Changing a minibinder against a cellobiose-specific IIA protein

The binder covers a largely helical surface on the cellobiose-specific IIA component of a phosphotransferase system (PTS) from Halanaerobiales. This surface has a hydrophobic middle bordered by charged and polar side chains, and the first two helices of the 91-residue minibinder lie along it. However plausible, all structures and binding effects here are computed, not measured.

Target: MSSEEIIFTIITEAGNAKGIAFEALGLAREGKFEEAEAKLKECNQFFHKAHDIQTELITKEAQGEKTEVGILMVHAQDHLATATLTKDLVTEMIKMQKEIHDLRKAGDC

Starting binder: SSSLSAYRRLADIADNFIDYLRERGVPPKLAKRELRFLRRVFRIFERFLREEGIDDEEVFRLVREAIDRVNRAIRELEEELEDDDDDDDDQ

Co-folded model of the target and the binder:
């Protein structure tokens, strides 16, 4: 995989992950927590792919292979980092949404 | 509520997001787009709270504080880009 293909893949996977996290949040808002959790698991699969690709680049540099590090790679890493922060935020929000929902349901206790 | 620290944590996550963009020197146009997305995430969460009938003013103050932090960061980026205090969201 060329450096350009690696960069494009990271940006695409990060964008997909953000979109899926946003969908999970919407599902949780509607009380569909099982579906929201399934979306978060799908979101994590994209992050694993992106992190594996990033690890491959680090390994190639450690082995002396040339890897272009340009402004596009910096942008790809930034997309991955912001997607990770978004996933962490949405994960916390969905946990709070479920707690609120469960308390409302149990409020009859 | 027993969850006020959780709401404060949301504001801390927003700060981490903003700090990341600044420390990395992310281009202002890209940083602004990322912050607008983060703001949409917080607004969806705020809407959920309203739909659930939450009326605790401290909860909403904390959520709004997170949104305000993001809005201030967006405004700072807009000033860097144009040195123009028009906050046009680009119709």
């Amino acid at each position: 995989m060329s450096s350009e293909e690696i960069i494009f893949t990271i940006i695409t996977e990060a964008g997909n992950a953000k979109g899926i996290a946003f969908e999970a949040l919407g599902l949780a808002r509607e009380g569909k927590f099982e579906e929201a959790e399934a979306k978060l698991k799908e979101c994590n699969q994209f992050f694993h792919k992106a992190h594996d690709i990033q690890t491959e680049l680090i390994t190639k540099e450690a082995q002396g292979e040339k890897t272009e590090v340009g402004i596009l790679m910096v942008h790809a890493q930034d997309h991955l980092a912001t997607a990770t922060l978004t996933k962490d935020l949405v994960t916390e929000m969905i946990k709070m949404q479920k707690e609120i929902h469960d308390l409302r349901k149990a409020g009859d206790c | 509520s027993s969850s006020l620290s959780a709401y404060r944590r949301l504001a801390d996550i927003a700060d981490n997001f903003i700090d990341y963009l600044r420390e990395r020197g992310v281009p202002p146009k890209l940083a602004k787009r990322e912050l607008r997305f983060l703001r949409r995430v917080f607004r969806i969460f705020e809407r959920f709270l309203r739909e659930e009938g939450i009326d605790d003013e401290e909860v909403f103050r904390l959520v709004r504080e997170a949104i305000d932090r993001v809005n201030r960061a967006i405004r700072e980026l807009e000033e860097e880009l144009e040195d123009d205090d028009d906050d046009d969201d680009d119709q």

Each trial changes binder residues in the reference, the best design so far, and is compared with it.

1. Should I expect phenylalanine 48 to methionine to boost binding? The phenylalanine touches target Arg29, Gln97 and Ile100. Result: No, expect a large decline. No reliable binding arrangement emerges, so contacts cannot explain the loss.

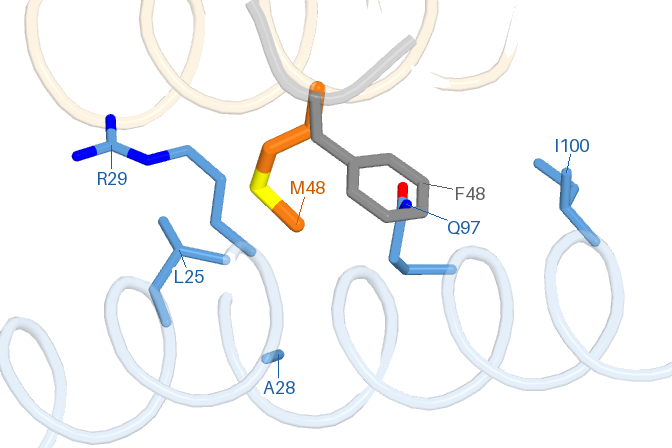
Phenylalanine 48 to methionine, with the old side chain gray, the new one orange, and target Leu25, Ala28, Arg29, Gln97 and Ile100 blue. Each close-up shows one of several predicted models, with close polar atoms joined by dashes; the text follows the consensus of the predictions, so the two can differ.

2. Does combining arginine 47 to glutamate, phenylalanine 48 to methionine and isoleucine 54 to leucine hurt predicted binding? The arginine lies against the target's like-charged Arg29, the phenylalanine against Arg29, Gln97 and Ile100, and the isoleucine against Ile100. Result: No, it is predicted to help, and all three changes enter the reference. Binder Glu47 forms a salt bridge with target Arg29. The methionine touches target Leu25, Ala28, Arg29 and Gln97, with a backbone hydrogen bond to the last, while the leucine stays against Ile100. Turning repulsion into attraction may explain why a set containing the previously harmful methionine succeeds, but no single change can take the credit.

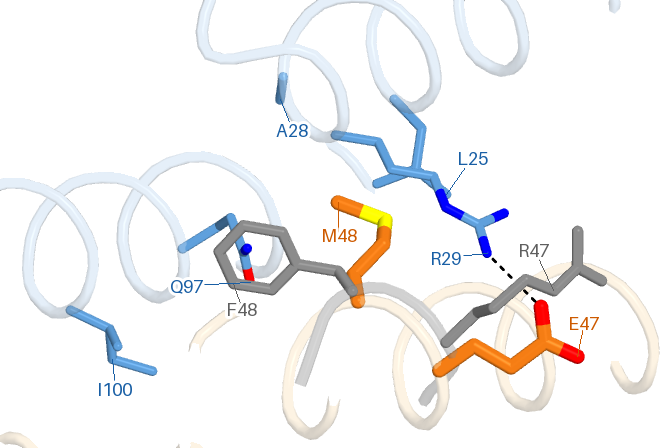
Phenylalanine 48 to methionine and arginine 47 to glutamate, with target Leu25, Ala28, Arg29, Gln97 and Ile100.

3. Phenylalanine 17 to lysine, phenylalanine 37 to tyrosine and arginine 40 to histidine: keep or toss? On the target, the first touches Thr82 and Leu85, the second Lys18, Phe22 and Thr86, and the third Phe22. Result: Toss; predicted binding worsens greatly, with no dependable complex. Placing a charge against hydrophobic surface may contribute.

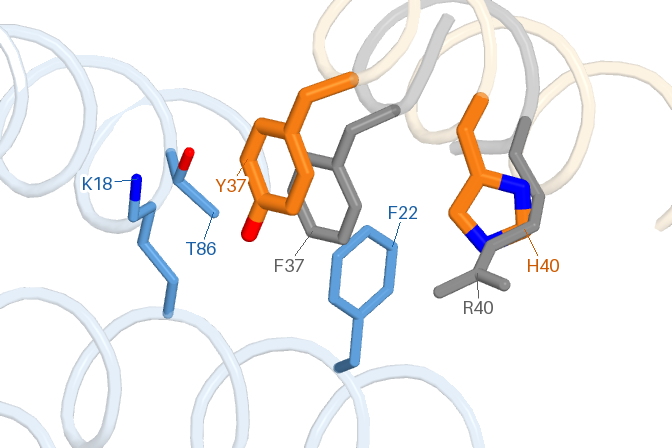
Phenylalanine 37 to tyrosine and arginine 40 to histidine, with target Lys18, Phe22 and Thr86.

4. Good or bad for binding: glutamate 34 to aspartate? This second-helix glutamate forms a salt bridge with target Lys18 and a hydrogen bond with Thr82. Result: Bad, as predicted here. Aspartate still touches target Thr82 but loses both bonds and sits near the negative Asp78, which also loses its bonds to binder Tyr20 and Arg24. The shorter acid probably lacks the necessary reach.

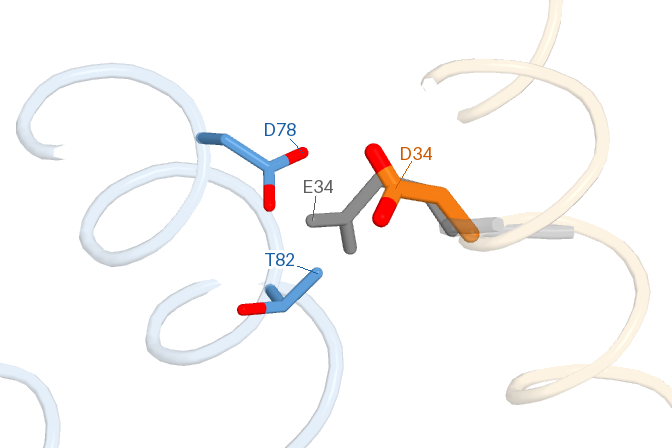
Glutamate 34 to aspartate, with target Asp78 and Thr82 and the old binder laid onto the new pose.

5. Should I expect a boost from glutamate 34 to isoleucine, isoleucine 44 to valine and glutamate 51 to glycine? The glutamates pair with target Lys18 and Arg29 respectively, and the isoleucine touches Phe22. Result: No, expect a steep decline. The binder cannot be placed reliably, perhaps because the acids are gone and glycine loosens the helix.

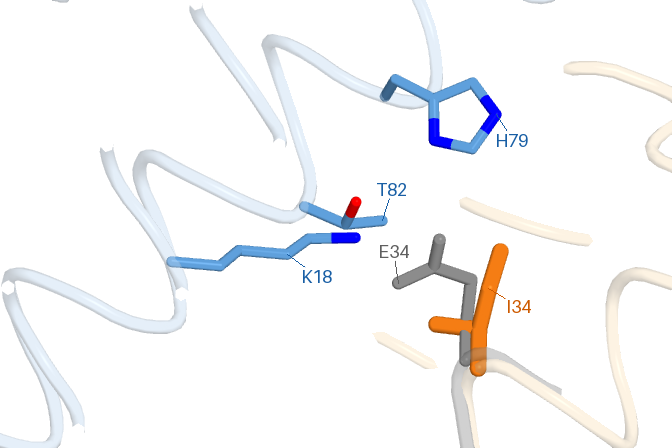
Glutamate 34 to isoleucine, laid onto the earlier pose, with target Lys18, His79 and Thr82.

6. Does glutamate 51 to leucine hurt binding? The glutamate forms a salt bridge with target Arg29. Result: Yes, predicted binding suffers badly. Leucine still touches that arginine, suggesting that contact cannot substitute for charge pairing.

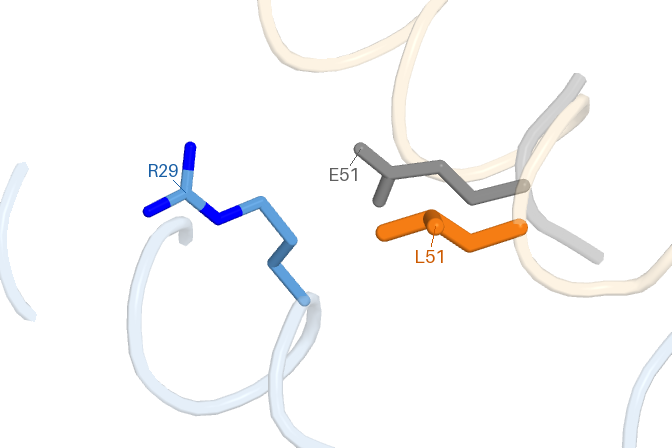
Glutamate 51 to leucine, with target Arg29.

7. Valine 26 to isoleucine, glutamate 47 to histidine and leucine 49 to alanine: keep or toss? The valine grazes target Asp78, the glutamate pairs with Arg29, and the leucine brushes Gln97 and Ile100. Result: Toss; modelled binding is far worse. No convincing complex forms, and the missing acid is one possible cause.

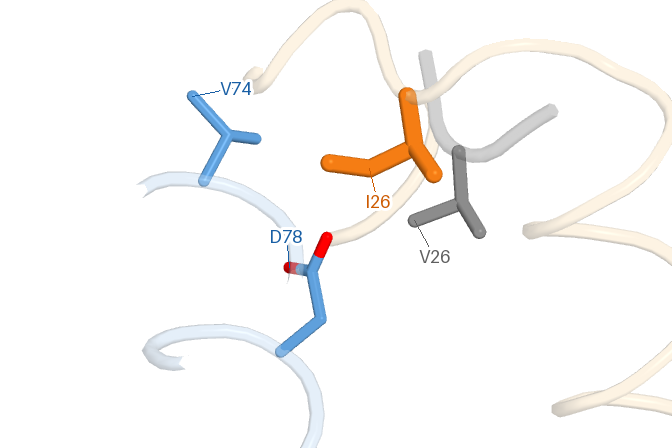
Valine 26 to isoleucine, with target Val74 and Asp78.

8. Good or bad: phenylalanine 17 to glutamine, methionine 48 to leucine and glutamate 52 to aspartate? The phenylalanine covers target Thr82 and Leu85, the methionine sits among Leu25, Ala28, Arg29 and Gln97, and the glutamate bonds with His101 and Arg104. Result: Very bad for predicted binding. The binder's placement is uncertain, and the three effects cannot be separated.

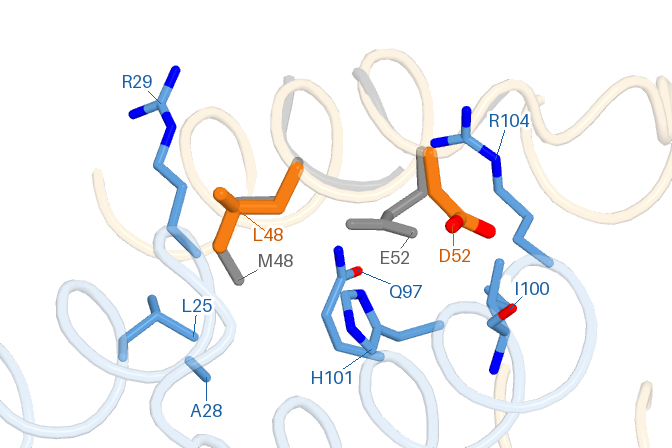
Methionine 48 to leucine and glutamate 52 to aspartate, laid onto the earlier pose, with target residues including Arg29, Gln97, His101 and Arg104.

9. Should I expect a boost from glutamate 34 to tryptophan, valine 41 to leucine and methionine 48 to arginine? The glutamate bonds with target Lys18 and Thr82, the valine touches Phe22 and Met93, and the methionine lies by Arg29 and Gln97. Result: No, expect a large decline. No trustworthy arrangement appears, possibly owing to added bulk and a positive charge beside target Arg29.

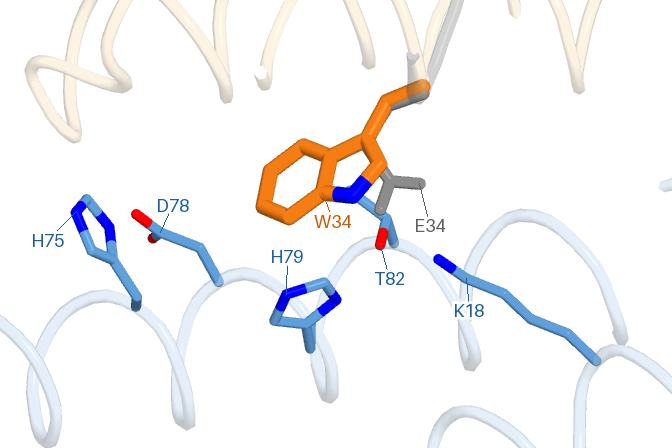
Glutamate 34 to tryptophan, laid onto the earlier pose, with target Lys18, His75, Asp78, His79 and Thr82.

10. Does tyrosine 20 to alanine hurt binding? This first-helix tyrosine hydrogen-bonds to target Asp78 and rests against it and Ala81. Result: Yes, computed binding falls sharply. Alanine only grazes target Leu85 and is probably too small to replace the ring and its hydroxyl.

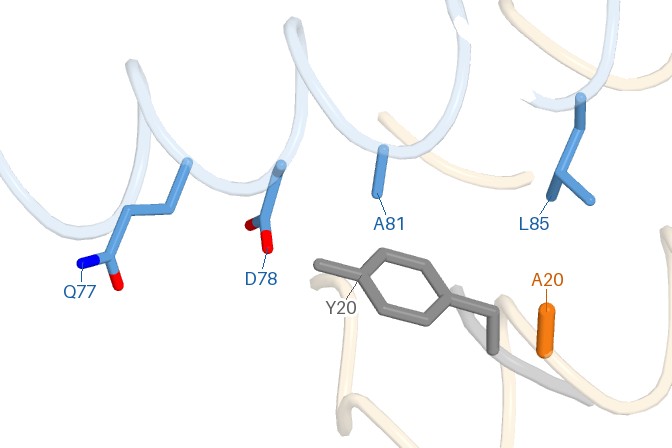
Tyrosine 20 to alanine, with target Gln77, Asp78, Ala81 and Leu85.

11. Serine 2 to valine: keep or toss? The serine, in the binder's opening loop, has no consistent target contact. Result: Keep; predicted binding improves, and this becomes the reference. Valine reaches target Ile100, likely extending the hydrophobic interface, although binder Glu52 loses its backbone hydrogen bond with target Arg104.

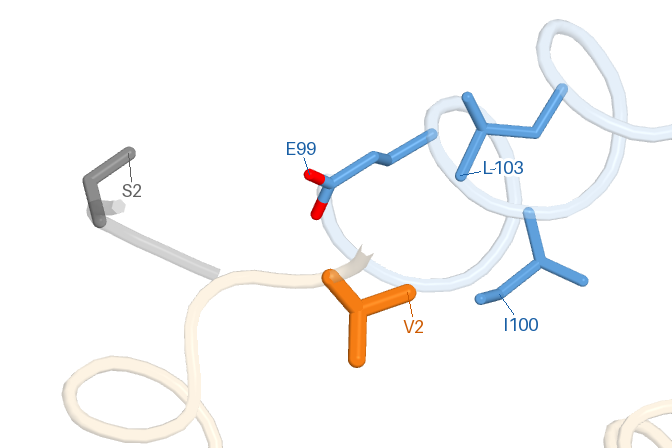
Serine 2 to valine, with target Glu99, Ile100 and Leu103 and the old binder laid onto the new pose.

12. Good or bad for binding: leucine 49 to tyrosine? This second-helix leucine only brushes target Gln97 and Ile100. Result: Very bad, by prediction. No reliable complex is found; the ring may not fit the space leucine occupies.

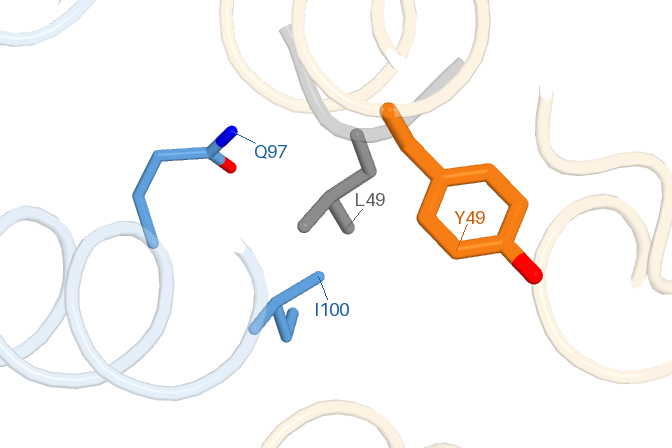
Leucine 49 to tyrosine, with target Gln97 and Ile100.

13. Should I expect a boost from serine 3 to aspartate, leucine 21 to serine and valine 59 to proline? The serine grazes target Glu99, the leucine grazes Thr82, and the valine has no lasting target contact. Result: No, expect a severe decline. Placement is unreliable, perhaps because proline disrupts the binder's third helix or losing leucine weakens its fold.

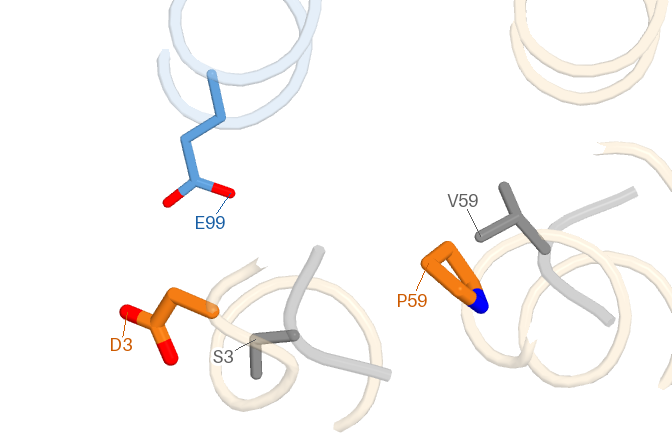
Serine 3 to aspartate and valine 59 to proline, with target Glu99.

14. Does phenylalanine 45 to asparagine hurt binding? The ring lies against target Met93 and Met96. Result: Yes, the predicted loss is large, with no convincing complex. A small polar side chain probably suits these hydrophobic methionines poorly.

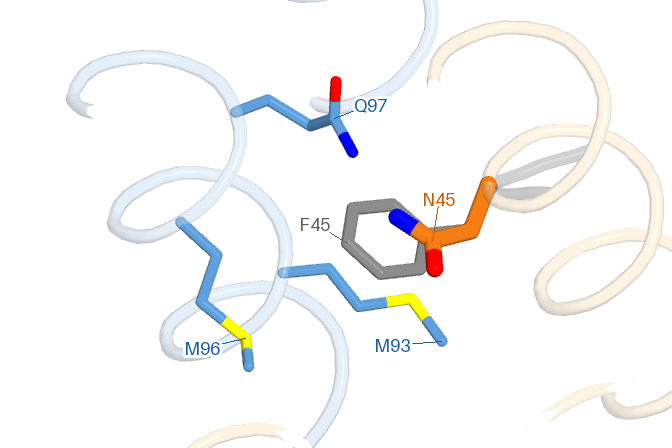
Phenylalanine 45 to asparagine, with target Met93, Met96 and Gln97.

15. Leucine 49 to phenylalanine: keep or toss? The leucine lightly touches target Gln97 and Ile100. Result: Toss; modelled binding worsens greatly, and placement is uncertain. Since tyrosine fares similarly, ring bulk seems a likelier problem than the hydroxyl.

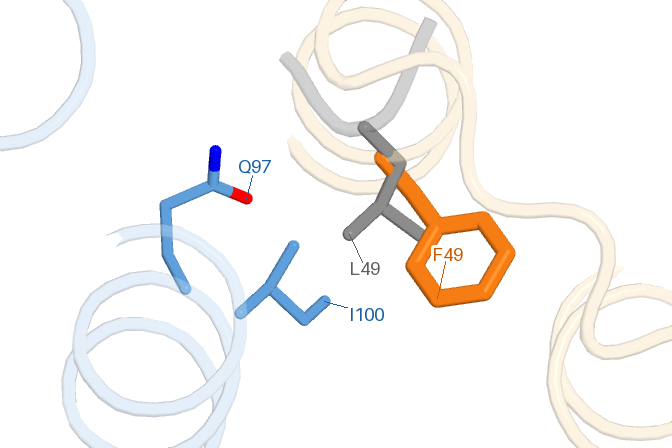
Leucine 49 to phenylalanine, with target Gln97 and Ile100.

16. Good or bad for binding: glutamate 47 to tyrosine? The glutamate pairs with target Arg29. Result: Very bad for predicted binding. Tyrosine finds no consistent target partner, supporting the inference that this salt bridge matters.

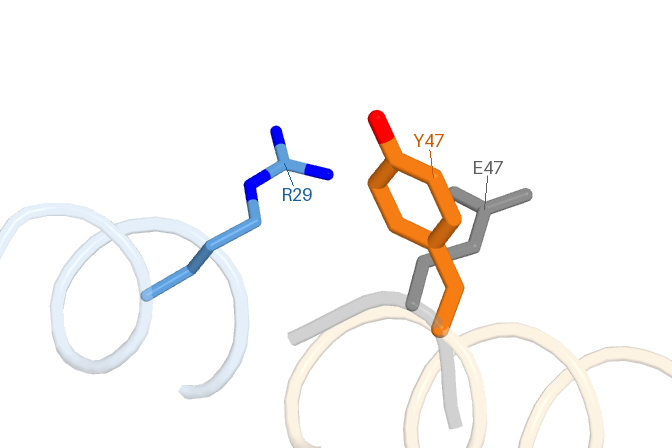
Glutamate 47 to tyrosine, with target Arg29.

17. Should I expect a boost from alanine 6 to serine, methionine 48 to leucine and glutamate 52 to leucine? On the target, the alanine touches Met96; the methionine Leu25, Ala28, Arg29 and Gln97; and the glutamate Gln97, Ile100, His101 and Arg104. Result: No, expect a large decline. The serine retains its contact, but binder Leu48 misses target Leu25 and Ala28. Binder Leu52 has a backbone hydrogen bond with target Arg104 instead of a salt bridge, and binder Glu47 loses its bridge to target Arg29. Any of these losses could contribute.

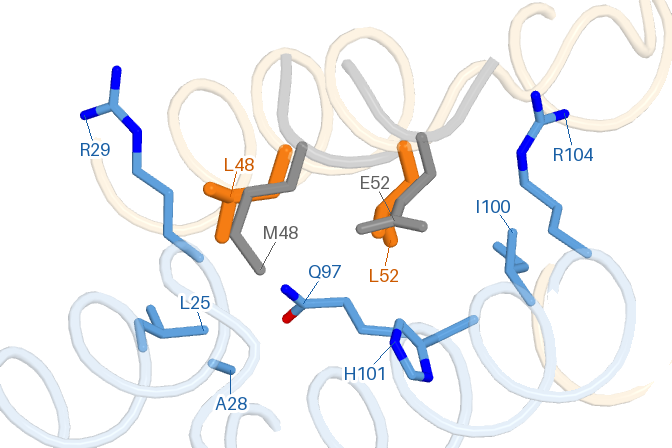
Methionine 48 to leucine and glutamate 52 to leucine, with target residues including Leu25, Ala28, Arg29 and Arg104.

18. Does combining valine 2 to histidine, tyrosine 20 to histidine and valine 41 to tyrosine hurt binding? On the target, the first touches Ile100, the second Asp78, Ala81 and Thr82, and the third Phe22 and Met93. Result: Yes, predicted binding drops sharply. Binder His2 loses steady contact, and His20 retains only target Ala81. The new tyrosine hydrogen-bonds to the backbone of target Lys18 and touches Phe22, Leu25, Thr86 and Val90, while binder Phe37 loses target Phe22 and Thr86. The losses apparently outweigh the gains.

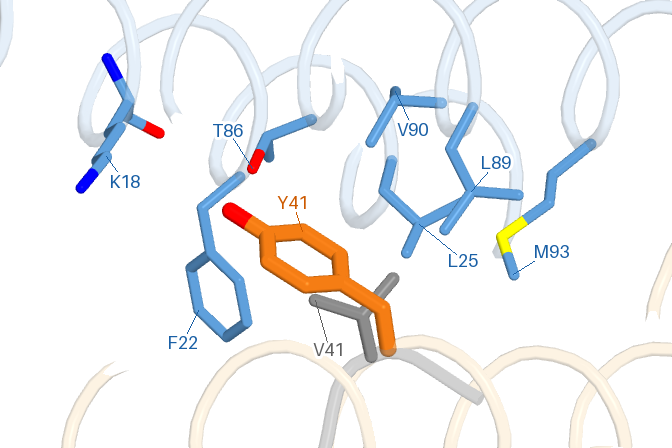
Valine 41 to tyrosine, with target residues including Lys18, Phe22, Leu25, Thr86 and Val90.

19. Tyrosine 20 to leucine, phenylalanine 45 to proline and glutamate 47 to serine: keep or toss? The tyrosine bonds with target Asp78, the phenylalanine covers Met93 and Met96, and the glutamate pairs with Arg29. Result: Toss; computed binding is far worse, with no dependable arrangement. Each position is sensitive when changed alone, and proline may also break the second helix.

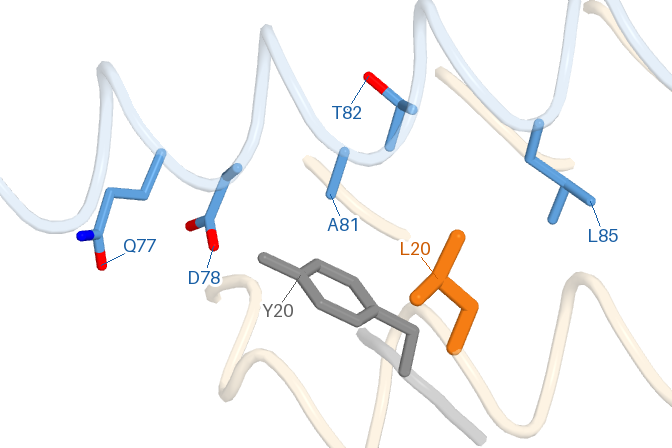
Tyrosine 20 to leucine, with target Gln77, Asp78, Ala81, Thr82 and Leu85.

Which design is best overall? The design from trial 11 has a confidently modelled interface and is predicted to bind far better than the start. It carries serine 2 to valine, arginine 47 to glutamate, phenylalanine 48 to methionine and isoleucine 54 to leucine.

Final binder: SVSLSAYRRLADIADNFIDYLRERGVPPKLAKRELRFLRRVFRIFEEMLREEGLDDEEVFRLVREAIDRVNRAIRELEEELEDDDDDDDDQ

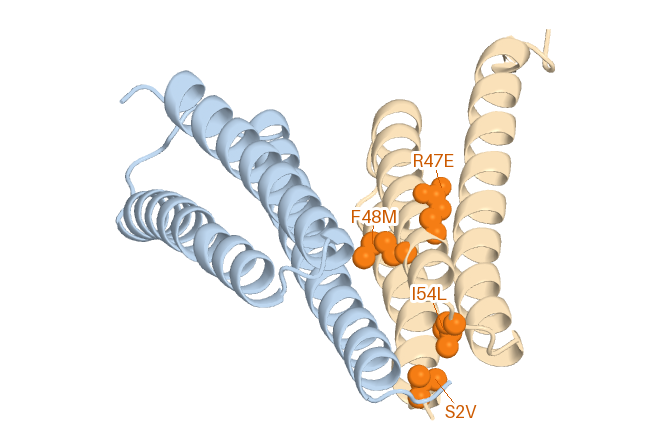
The final complex, with the target pale blue, the binder pale orange and side chains that differ from the start as orange spheres.

What does this target want from a binder? The predictions favor a hydrophobic middle, with binder Phe45 over target Met93 and Met96, and an extension from binder Val2 to target Ile100. Binder Phe17, Phe37, Val41 and Met48 add further packing, though their support comes only from combined changes.

Around that middle, the predictions favor well-matched polar partners: glutamates at binder positions 47 and 51 for target Arg29, glutamate at 34 for target Lys18 and Thr82, and tyrosine at 20 for target Asp78. Binder Glu52 pairs with target Arg104 but is never changed alone. They disfavor removing these acids, shortening binder Glu34, stripping the rings from positions 20 or 45, and putting an aromatic ring at position 49, however slight its target contact.